The target is an NrdH-like glutaredoxin from unclassified Caudoviricetes, possibly one domain of the protein: MGNTTLLSQPGCGSCVFVKRAFSEKNVPLEVVNIRVDAEAFGWMQERELKSTPVLIYEDGTFTQNTEEMYQYAEANKQ

The starting nanobody, numbered sequentially along the chain rather than by an antibody scheme: QVQLQESGGGLVQAGGSLRLSCAASGYSSVLDLMGWYRQAPGKEREFVAAIDRDGDTDYADSVKGRFTISRDNAKNTVYLQMNSLKPEDTAVYYCAALDFDGGIRLYWGQGTQVTVSS

Here is the predicted structure of the unmutated complex.
């Protein structure tokens, strides 16, 4: 079973808001710090993504739109 | 129904200080994460600082050591103490709050202008 993954880093305030929303709704989320995870950093470089947060869905698609991240958490709340 | 009202903006010389306030009203009994964003002309809105109801804080790298976010839960008010201001801090500062009553909602204030002259 795969989880959604949030690419994050220290100092990413939008990441703080997104993590809090998922936690409050009890939605599973794997949080990855791109400053120490070379595979995650490389994944972003291959796609020319310059900022966090990035939410990666189980099917491998992704979004950088935090409103979509909130909508996902709400739709999947437990 | 959450309403956020910022105050404390203005014109200040570089190196100076300002304190922003954001008073919340119309909320349920729980406002959790509150914070500040800013937007300079022609730029995207960017994160500045956040504080949760337990007092845990987070800051953008560009403001660490200069800005301090704090919170008075009795007044449902969040503050941003801005010290050592630089011209690049010039922006409209927006208060933001996450509310979980009835769904996840991110509320924004109307903004307060901060202008730092050189």
């Amino acid at each position: 079973m795969g989880n959604t993954t949030l690419l994050s880093q220290p100092g990413c305030g939008s990441c703080v808001f997104v993590k809090r929303a998922f936690s409050e709704k009890n939605v599973p989320l794997e949080v990855v710090n791109i400053r120490v995870d070379a595979e995650a950093f490389g994944w972003m470089q291959e796609r020319e993504l310059k900022s966090t947060p990035v939410l990666i869905y189980e099917d491998g698609t992704f979004t950088q739109n935090t409103e979509e991240m909130y909508q996902y958490a709400e739709a999947n709340k437990q | 129904q959450v309403q956020l009202q910022e105050s404390g903006g203005g014109l200040v010389q570089a190196g100076g200080s300002l304190r922003l306030s954001c008073a919340a009203s119309g909320y349920s009994s729980v406002l959790d994460l509150m914070g500040w964003y800013r937007q300079a002309p022609g730029k995207e809105r960017e994160f500045v600082a956040a504080i949760d109801r337990d007092g845990d804080t987070d800051y953008a790298d560009s403001v660490k050591g200069r800005f301090t976010i704090s919170r008075d839960n009795a007044k449902n008010t969040v503050y941003l103490q801005m010290n050592s201001l630089k011209p690049e801090d010039t922006a409209v500062y927006y208060c933001a709050a996450l509310d979980f009553d009835g769904g996840i909602r991110l509320y924004w204030g109307q903004g307060t202008q901060v202008t730092v002259s050189s």

All structures and binding outcomes here are computed predictions, not measurements.

Q: Does Phe100Trp, in the binder's CDR3, improve predicted affinity over the starting design, our first reference?

A: No, predicted affinity drops. Neither design settles into a reliable pose, so no contact explains why the larger ring fares worse. Phe100 stays.

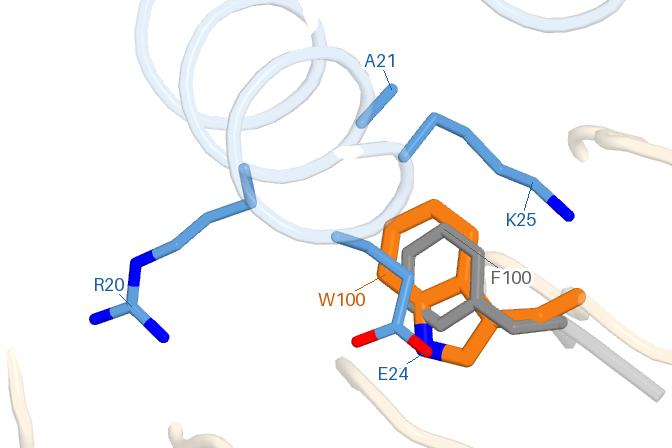
Phe100Trp near target Arg20, Ala21, Glu24 and Lys25, with the old side chain gray, the new one orange and target residues blue. Only one of the repeated predictions is pictured each time, with dashes for its possible hydrogen bonds; the text follows the consensus of the predictions, so the two can differ.

Q: Do Leu33Ile in CDR1 and Ile104Thr in CDR3 together reduce the binder's hold on the target?

A: Yes, the predicted hold is reduced. One edit moves a branch closer to the backbone and the other adds polarity, but the pose remains uncertain and their effects cannot be separated. Both are discarded.

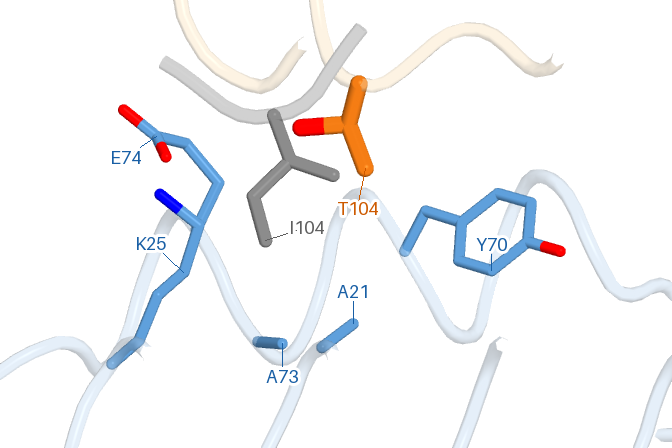
Ile104Thr near target Ala21, Lys25, Tyr70, Ala73 and Glu74.

Q: Estimate whether Asp32His with Met34Pro, both in CDR1, improves, impairs or maintains binding.

A: The pair likely impairs it, by prediction. Histidine removes a negative charge and proline restricts the backbone, though without a dependable pose either explanation is conjecture. The reference stands.

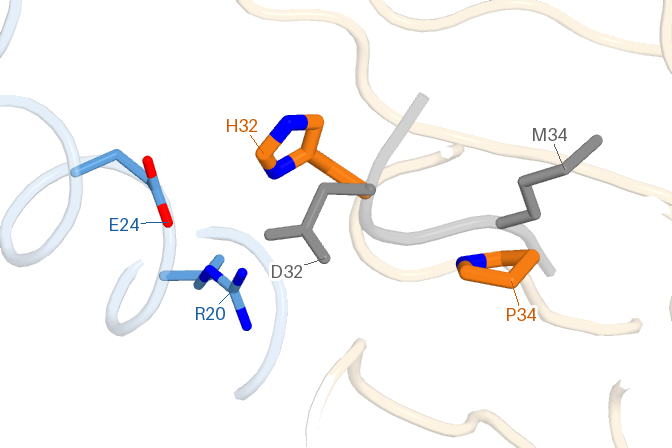
Asp32His and Met34Pro with target Arg20 and Glu24.

Q: Would the CDR3 variant Gly103Glu bind better or worse than the reference?

A: Worse, in the model. Replacing glycine costs the loop flexibility and adds a charge, but there are still no trustworthy contacts to show whether either matters. Gly103 stays.

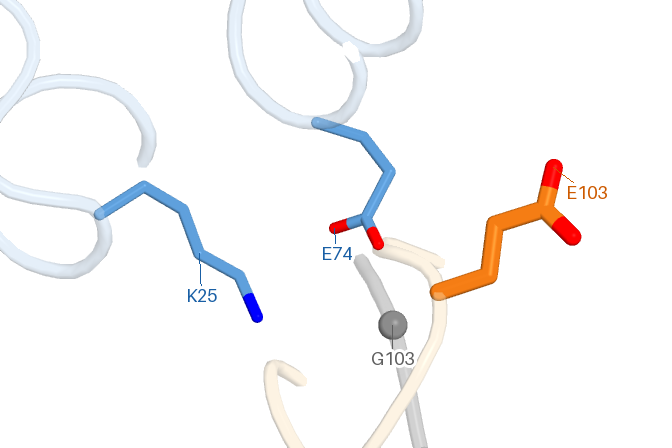
Gly103Glu near target Lys25 and Glu74.

Q: True or false: Leu33Met would outperform the reference in binding the target.

A: True, it is predicted to outperform it. A credible pose appears, with binder Met33 lying against the target's helical residues Val16, Phe17 and Arg20. Methionine is unbranched and flexible, which may let it mold to this largely hydrophobic patch better than leucine. This design becomes the reference.

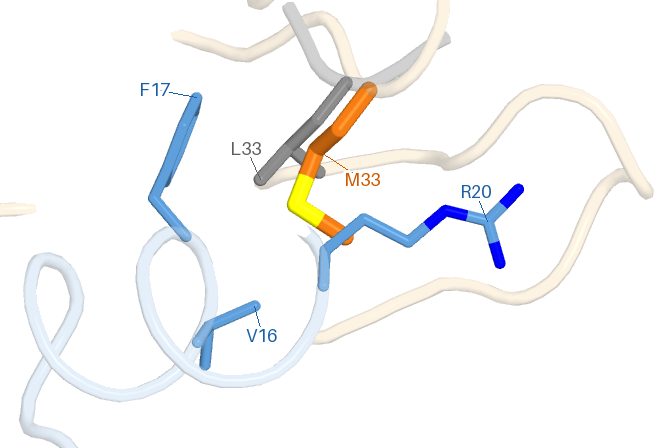
Leu33Met beside target Val16, Phe17 and Arg20.

Q: Can you tell me whether Ile104Val improves affinity?

A: Yes, predicted affinity improves. In CDR3, Ile104 touched target Ala21, Lys25, Tyr70, Ala73 and Glu74, while valine keeps Lys25, Tyr70 and Glu74. Binder Arg53 also loses its salt bridge to target Glu24. Fewer contacts do not explain the gain, though a shorter hydrophobic side chain may sit more comfortably here. Val104 is carried forward.

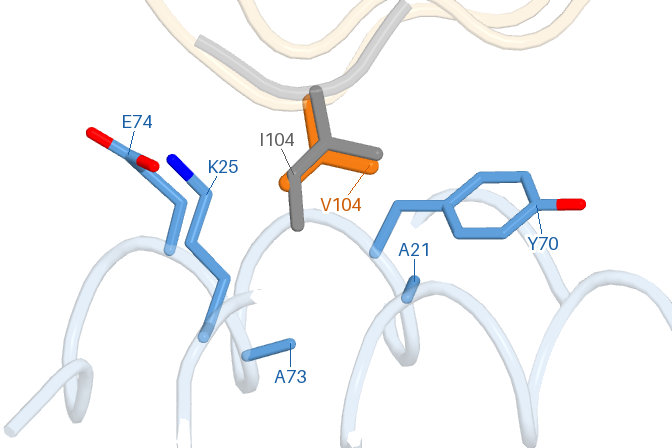
Ile104Val among target Ala21, Lys25, Tyr70, Ala73 and Glu74.

Q: Does Phe100Leu weaken the binder's hold?

A: No, the modelled hold becomes firmer. Phenylalanine rested on target Arg20, Ala21, Glu24 and Lys25. Leucine gives up Arg20, keeps the others and gains a backbone hydrogen bond to Lys25. Less bulk plausibly lets CDR3 settle closer to the helix, which would also fit tryptophan's poor showing. Leu100 joins the reference.

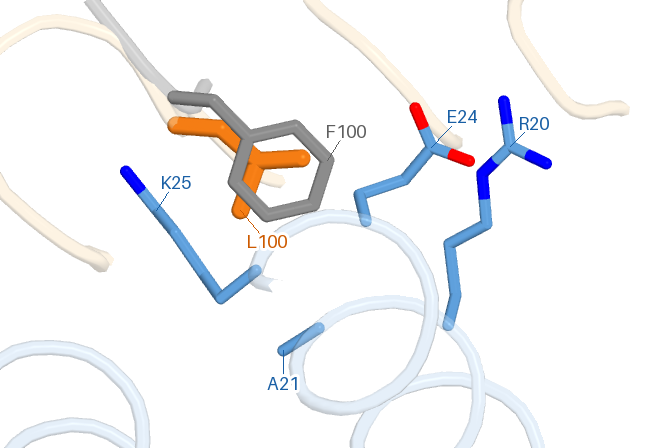
Phe100Leu against target Arg20, Ala21, Glu24 and Lys25.

Q: Is Asp32Ser likely to improve, impair or maintain binding?

A: It is predicted to impair it greatly. In CDR1, Asp32 leaned on target Arg20 and formed a salt bridge with it, despite lying near the like-charged Glu24. Serine only grazes those two, and binder Asp54 loses its own bridge to Arg20. Binder Tyr37 gains a hydrogen bond to target Ser14 and binder Asp58 reaches target Val16, but in this setting these apparently cannot make up for the loosened grip on Arg20. Asp32 stays.

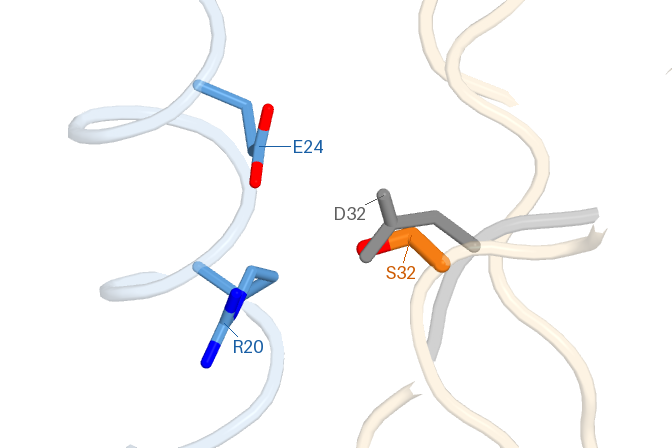
Asp32Ser beside target Arg20 and Glu24.

Q: Would a variant combining Asp52Arg in CDR2 with Ala96Gly, Val104Leu and Leu106Lys in CDR3 bind better or worse?

A: Far worse, according to the prediction, and the pose is no longer reliable. Asp52 had a salt bridge to target Arg20, so arginine could bring repulsion. Leu106 covered target Phe17 and Tyr70, an unpromising place for lysine's charge. Ala96 had only brushed Phe17, and Val104 already fitted beside Tyr70. No single edit can be blamed, and none is kept.

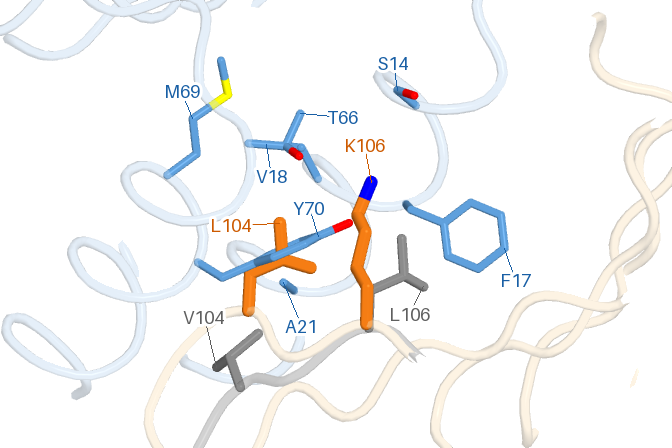
Val104Leu and Leu106Lys, laid onto the earlier pose, with target Ser14, Phe17, Val18, Ala21, Thr66, Met69 and Tyr70.

Q: True or false: Met33Val with Leu100Thr would outperform the reference.

A: False, it is expected to underperform. Val33 retains methionine's partners, and Thr100 keeps target Glu24 and the backbone bond to Lys25, but no longer packs against Ala21 or Lys25. Binder Phe47 gains target Gly11 and Cys12, and binder Ala50 gains Val16, while binder Asp32 and Leu98 let go of Arg20. The smaller side chains seem to let the binder shift, though their shares are unknown. Both edits are dropped.

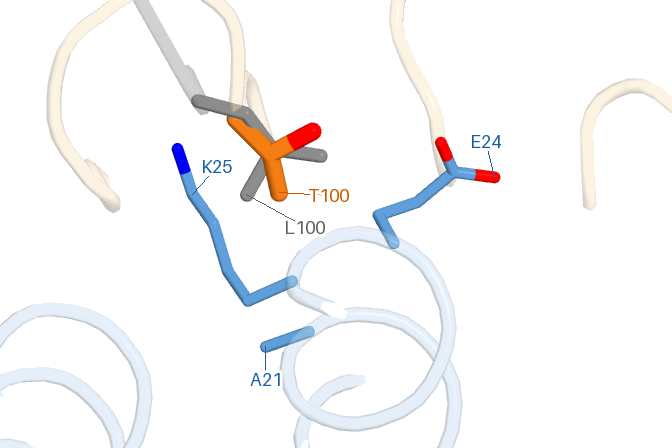
Leu100Thr near target Ala21, Glu24 and Lys25.

Q: Does Leu100Ala alone improve affinity for the target?

A: No, predicted affinity drops sharply. Alanine keeps target Glu24 and the backbone bond to Lys25 but loses the packing on Ala21 and Lys25. Binder Asp32 moves against Glu24 and loses its Arg20 salt bridge, and binder Asp52 stops packing on Arg20. New contacts with target Ser14 and Val16 do not compensate. In this reference, leucine may help keep the acidic Asp32 in a favorable position. Leu100 stays.

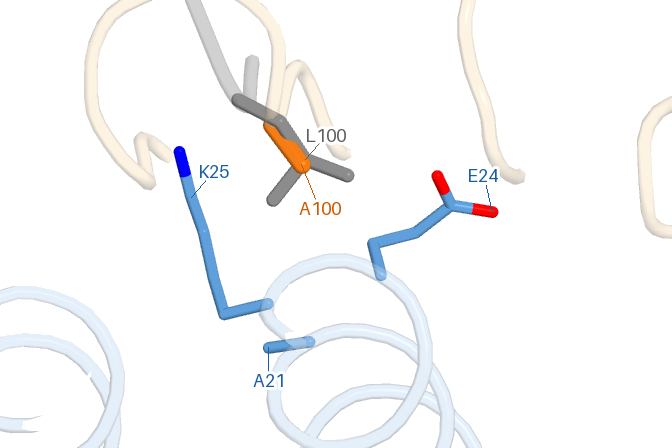
Leu100Ala beside target Ala21, Glu24 and Lys25.

Q: Might Leu106His reduce how well the binder holds on?

A: Yes, the predicted hold is much reduced. Histidine touches the same target rings as leucine, Phe17 and Tyr70, but is more polar and probably costlier to bury. Binder Asp32, Leu98 and Val104 lose packing on target Arg20, Ala21 and Lys25 respectively, although binder Leu100 reaches Arg20 and Gly103 gains a backbone bond to Lys25. Leu106 stays.

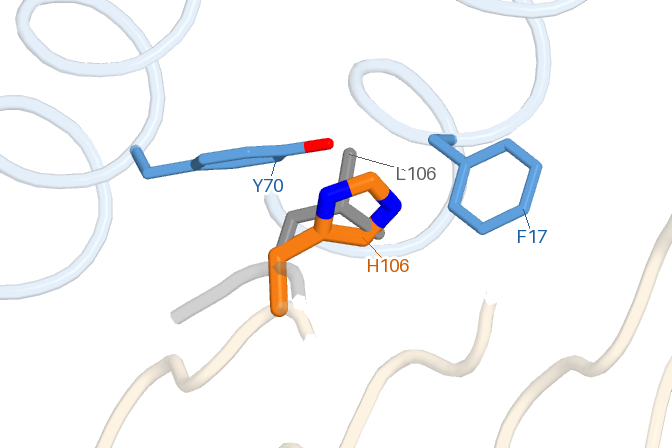
Leu106His against target Phe17 and Tyr70.

Q: Estimate the effect on binding of Asp32Tyr with Met33Ile.

A: Binding is likely much impaired in the model, and the pose becomes uncertain. Tyrosine replaces the salt bridge to target Arg20 with a bulky ring, while isoleucine is stiffer than the methionine that lay across Val16, Phe17 and Arg20. Either could be responsible, and neither is kept.

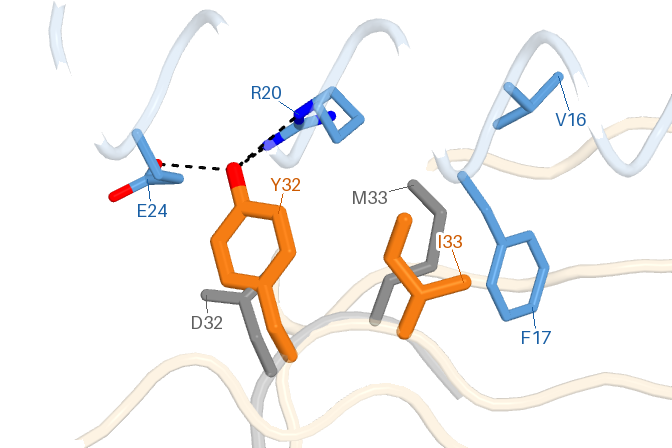
Met33Ile and Asp32Tyr with target Val16, Phe17, Arg20 and Glu24.

Q: Would Asp52Pro with Leu106Phe bind better or worse than the reference?

A: Better, by prediction. In CDR2, Pro52 gives up aspartate's salt bridge and hardly reaches target Arg20. Phe106 keeps leucine's partners, Phe17 and Tyr70, and its nonpolar ring may suit them well. Binder Tyr37 gains a hydrogen bond to target Ser14, binder Asp58 meets Val16, and binder Ala96 now packs against Phe17. Neither edit can be credited alone, and both enter the reference.

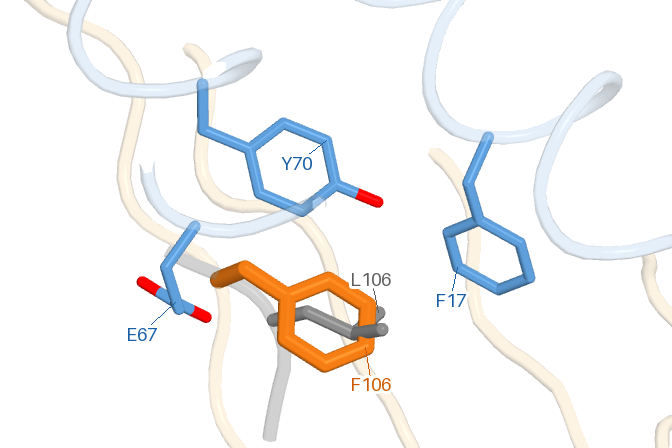
Leu106Phe with target Phe17, Glu67 and Tyr70.

Q: True or false: Gly35Asp, in CDR1, would outperform the reference.

A: False, it is predicted to underperform badly, with no dependable pose. Gly35 just skimmed target Phe17. Aspartate would add bulk and charge beside that ring, where there is probably little room or water to accommodate it. Gly35 stays.

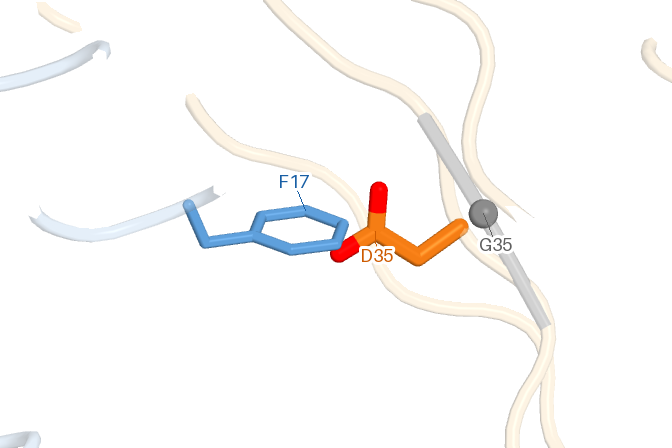
Gly35Asp, laid onto the earlier pose, beside target Phe17.

Q: Do Asp32Glu, Ala96Leu, Leu100Ile and Gly103Ile together improve affinity?

A: No, predicted affinity falls steeply and the pose is lost. Glu32 lengthens the acid that paired with target Arg20, Leu96 enlarges a residue already against Phe17, and Ile100 moves a branch beside Ala21, Glu24 and Lys25. Ile103 replaces a glycine whose backbone bonded to Lys25. Crowding is plausible, but its source cannot be isolated. All are discarded.

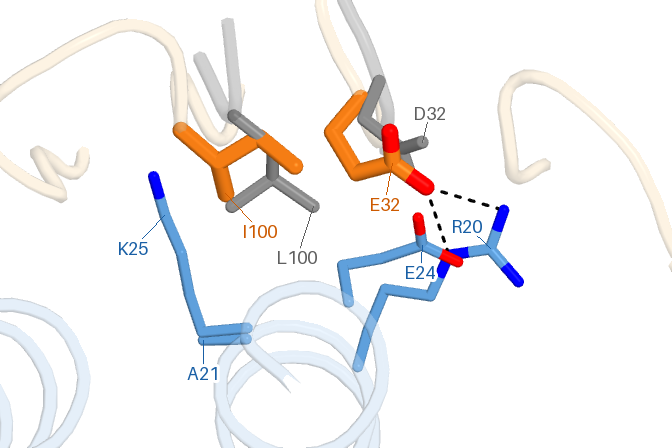
Leu100Ile and Asp32Glu near target Arg20, Ala21, Glu24 and Lys25.

Q: Does the combination of Asp32Ser, Asp54Glu, Leu100Ala and Arg105Lys reduce the binder's hold?

A: No, the predicted hold becomes firmer. Ser32 trades the salt bridge for hydrogen bonds to target Arg20 and Glu24, including a backbone bond to Arg20, and removes the like-charge pairing with Glu24. Ala100 keeps Glu24 and the backbone bond to Lys25. In CDR2, Glu54 scarcely reaches Arg20, where aspartate had a salt bridge, while position 105 in CDR3 has no steady contact before or after. Binder Arg53 regains its bridge to Glu24, though it lies near the positive Arg20. Some contacts with target Ser14, Phe17 and Ala73 are lost.

Ser32 and Ala100 each fared far worse alone in an earlier reference, so their value depends on context. Perhaps serine tolerates the approach to Glu24 that aspartate could not, but the other edits may also matter. This design becomes the reference.

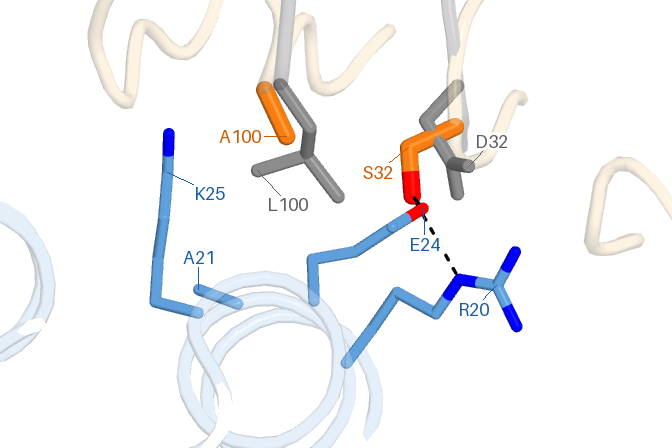
Leu100Ala and Asp32Ser with target Arg20, Ala21, Glu24 and Lys25.

Q: Would you expect Glu54Pro to improve, impair or maintain binding?

A: It is predicted to impair it severely, leaving no reliable pose. Glu54 made only glancing contact with target Arg20, so lost contacts explain little. Proline may distort CDR2, displacing the neighboring binder Arg53. Glu54 stays.

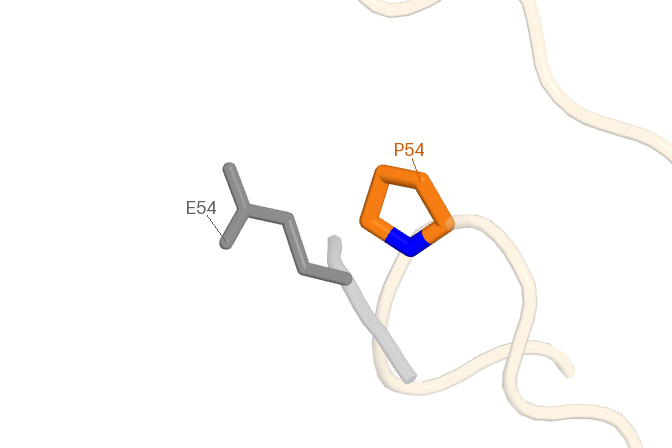
Glu54Pro, laid onto the earlier pose, with no target residue close enough to be drawn.

Q: Would Gly35Asp with Asp58Asn bind better or worse than the reference?

A: Far worse, in the model, and the pose is again uncertain. Asp35 puts a charge beside target Phe17, while Asn58 neutralizes a CDR2 residue that rested on Val16. Gly35Asp was very damaging alone and could account for this result, leaving the effect of Asp58Asn unknown. Neither is kept.

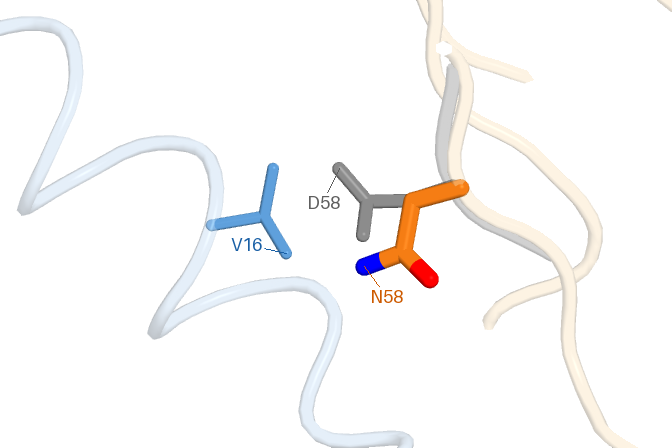
Asp58Asn, laid onto the earlier pose, beside target Val16.

The best design carries Asp32Ser, Leu33Met, Asp52Pro, Asp54Glu, Phe100Ala, Ile104Val, Arg105Lys and Leu106Phe. It has a confidently modelled interface and is predicted to bind far better than the start: QVQLQESGGGLVQAGGSLRLSCAASGYSSVLSMMGWYRQAPGKEREFVAAIPREGDTDYADSVKGRFTISRDNAKNTVYLQMNSLKPEDTAVYYCAALDADGGVKFYWGQGTQVTVSS

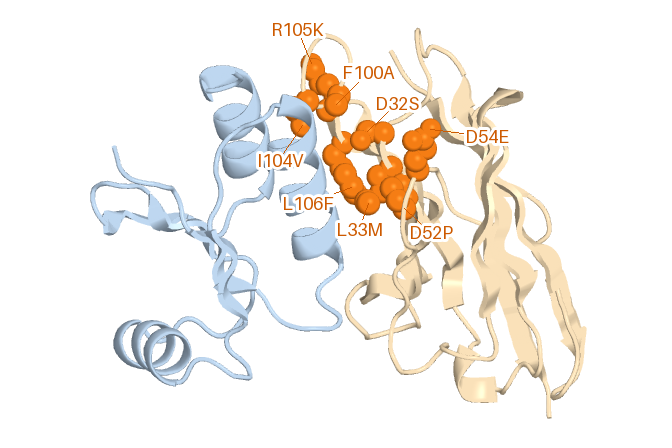
The final complex, with the target pale blue, the binder pale orange and side chains that differ from the start as orange spheres.

The predictions favor a binder that covers the target's helical Val16, Phe17 and Tyr70 with nonpolar side chains. Flexible Met33 spans Val16, Phe17 and Arg20, Leu98 and Phe106 each touch both aromatic rings, and compact Val104 sits against Lys25, Tyr70 and Glu74. Binder Tyr37, Phe47, Ala50 and Asp58 extend the cover over target Gly13 to Phe17, with Tyr37 hydrogen-bonding to the backbone of Ser14.

At the target's charged Arg20, Glu24 and Lys25, the predictions favor well-placed polar partners: Ser32 for hydrogen bonds, Arg53 for a salt bridge to Glu24, and the backbone of position 100 for Lys25. Positions 32 and 100 are best chosen together, since aspartate with leucine worked in one setting and serine with alanine in the final one, while the mixed pairs fared poorly. The predictions discourage large rings at binder position 100, polar side chains at 106, a charge in place of Gly35, and proline at 54.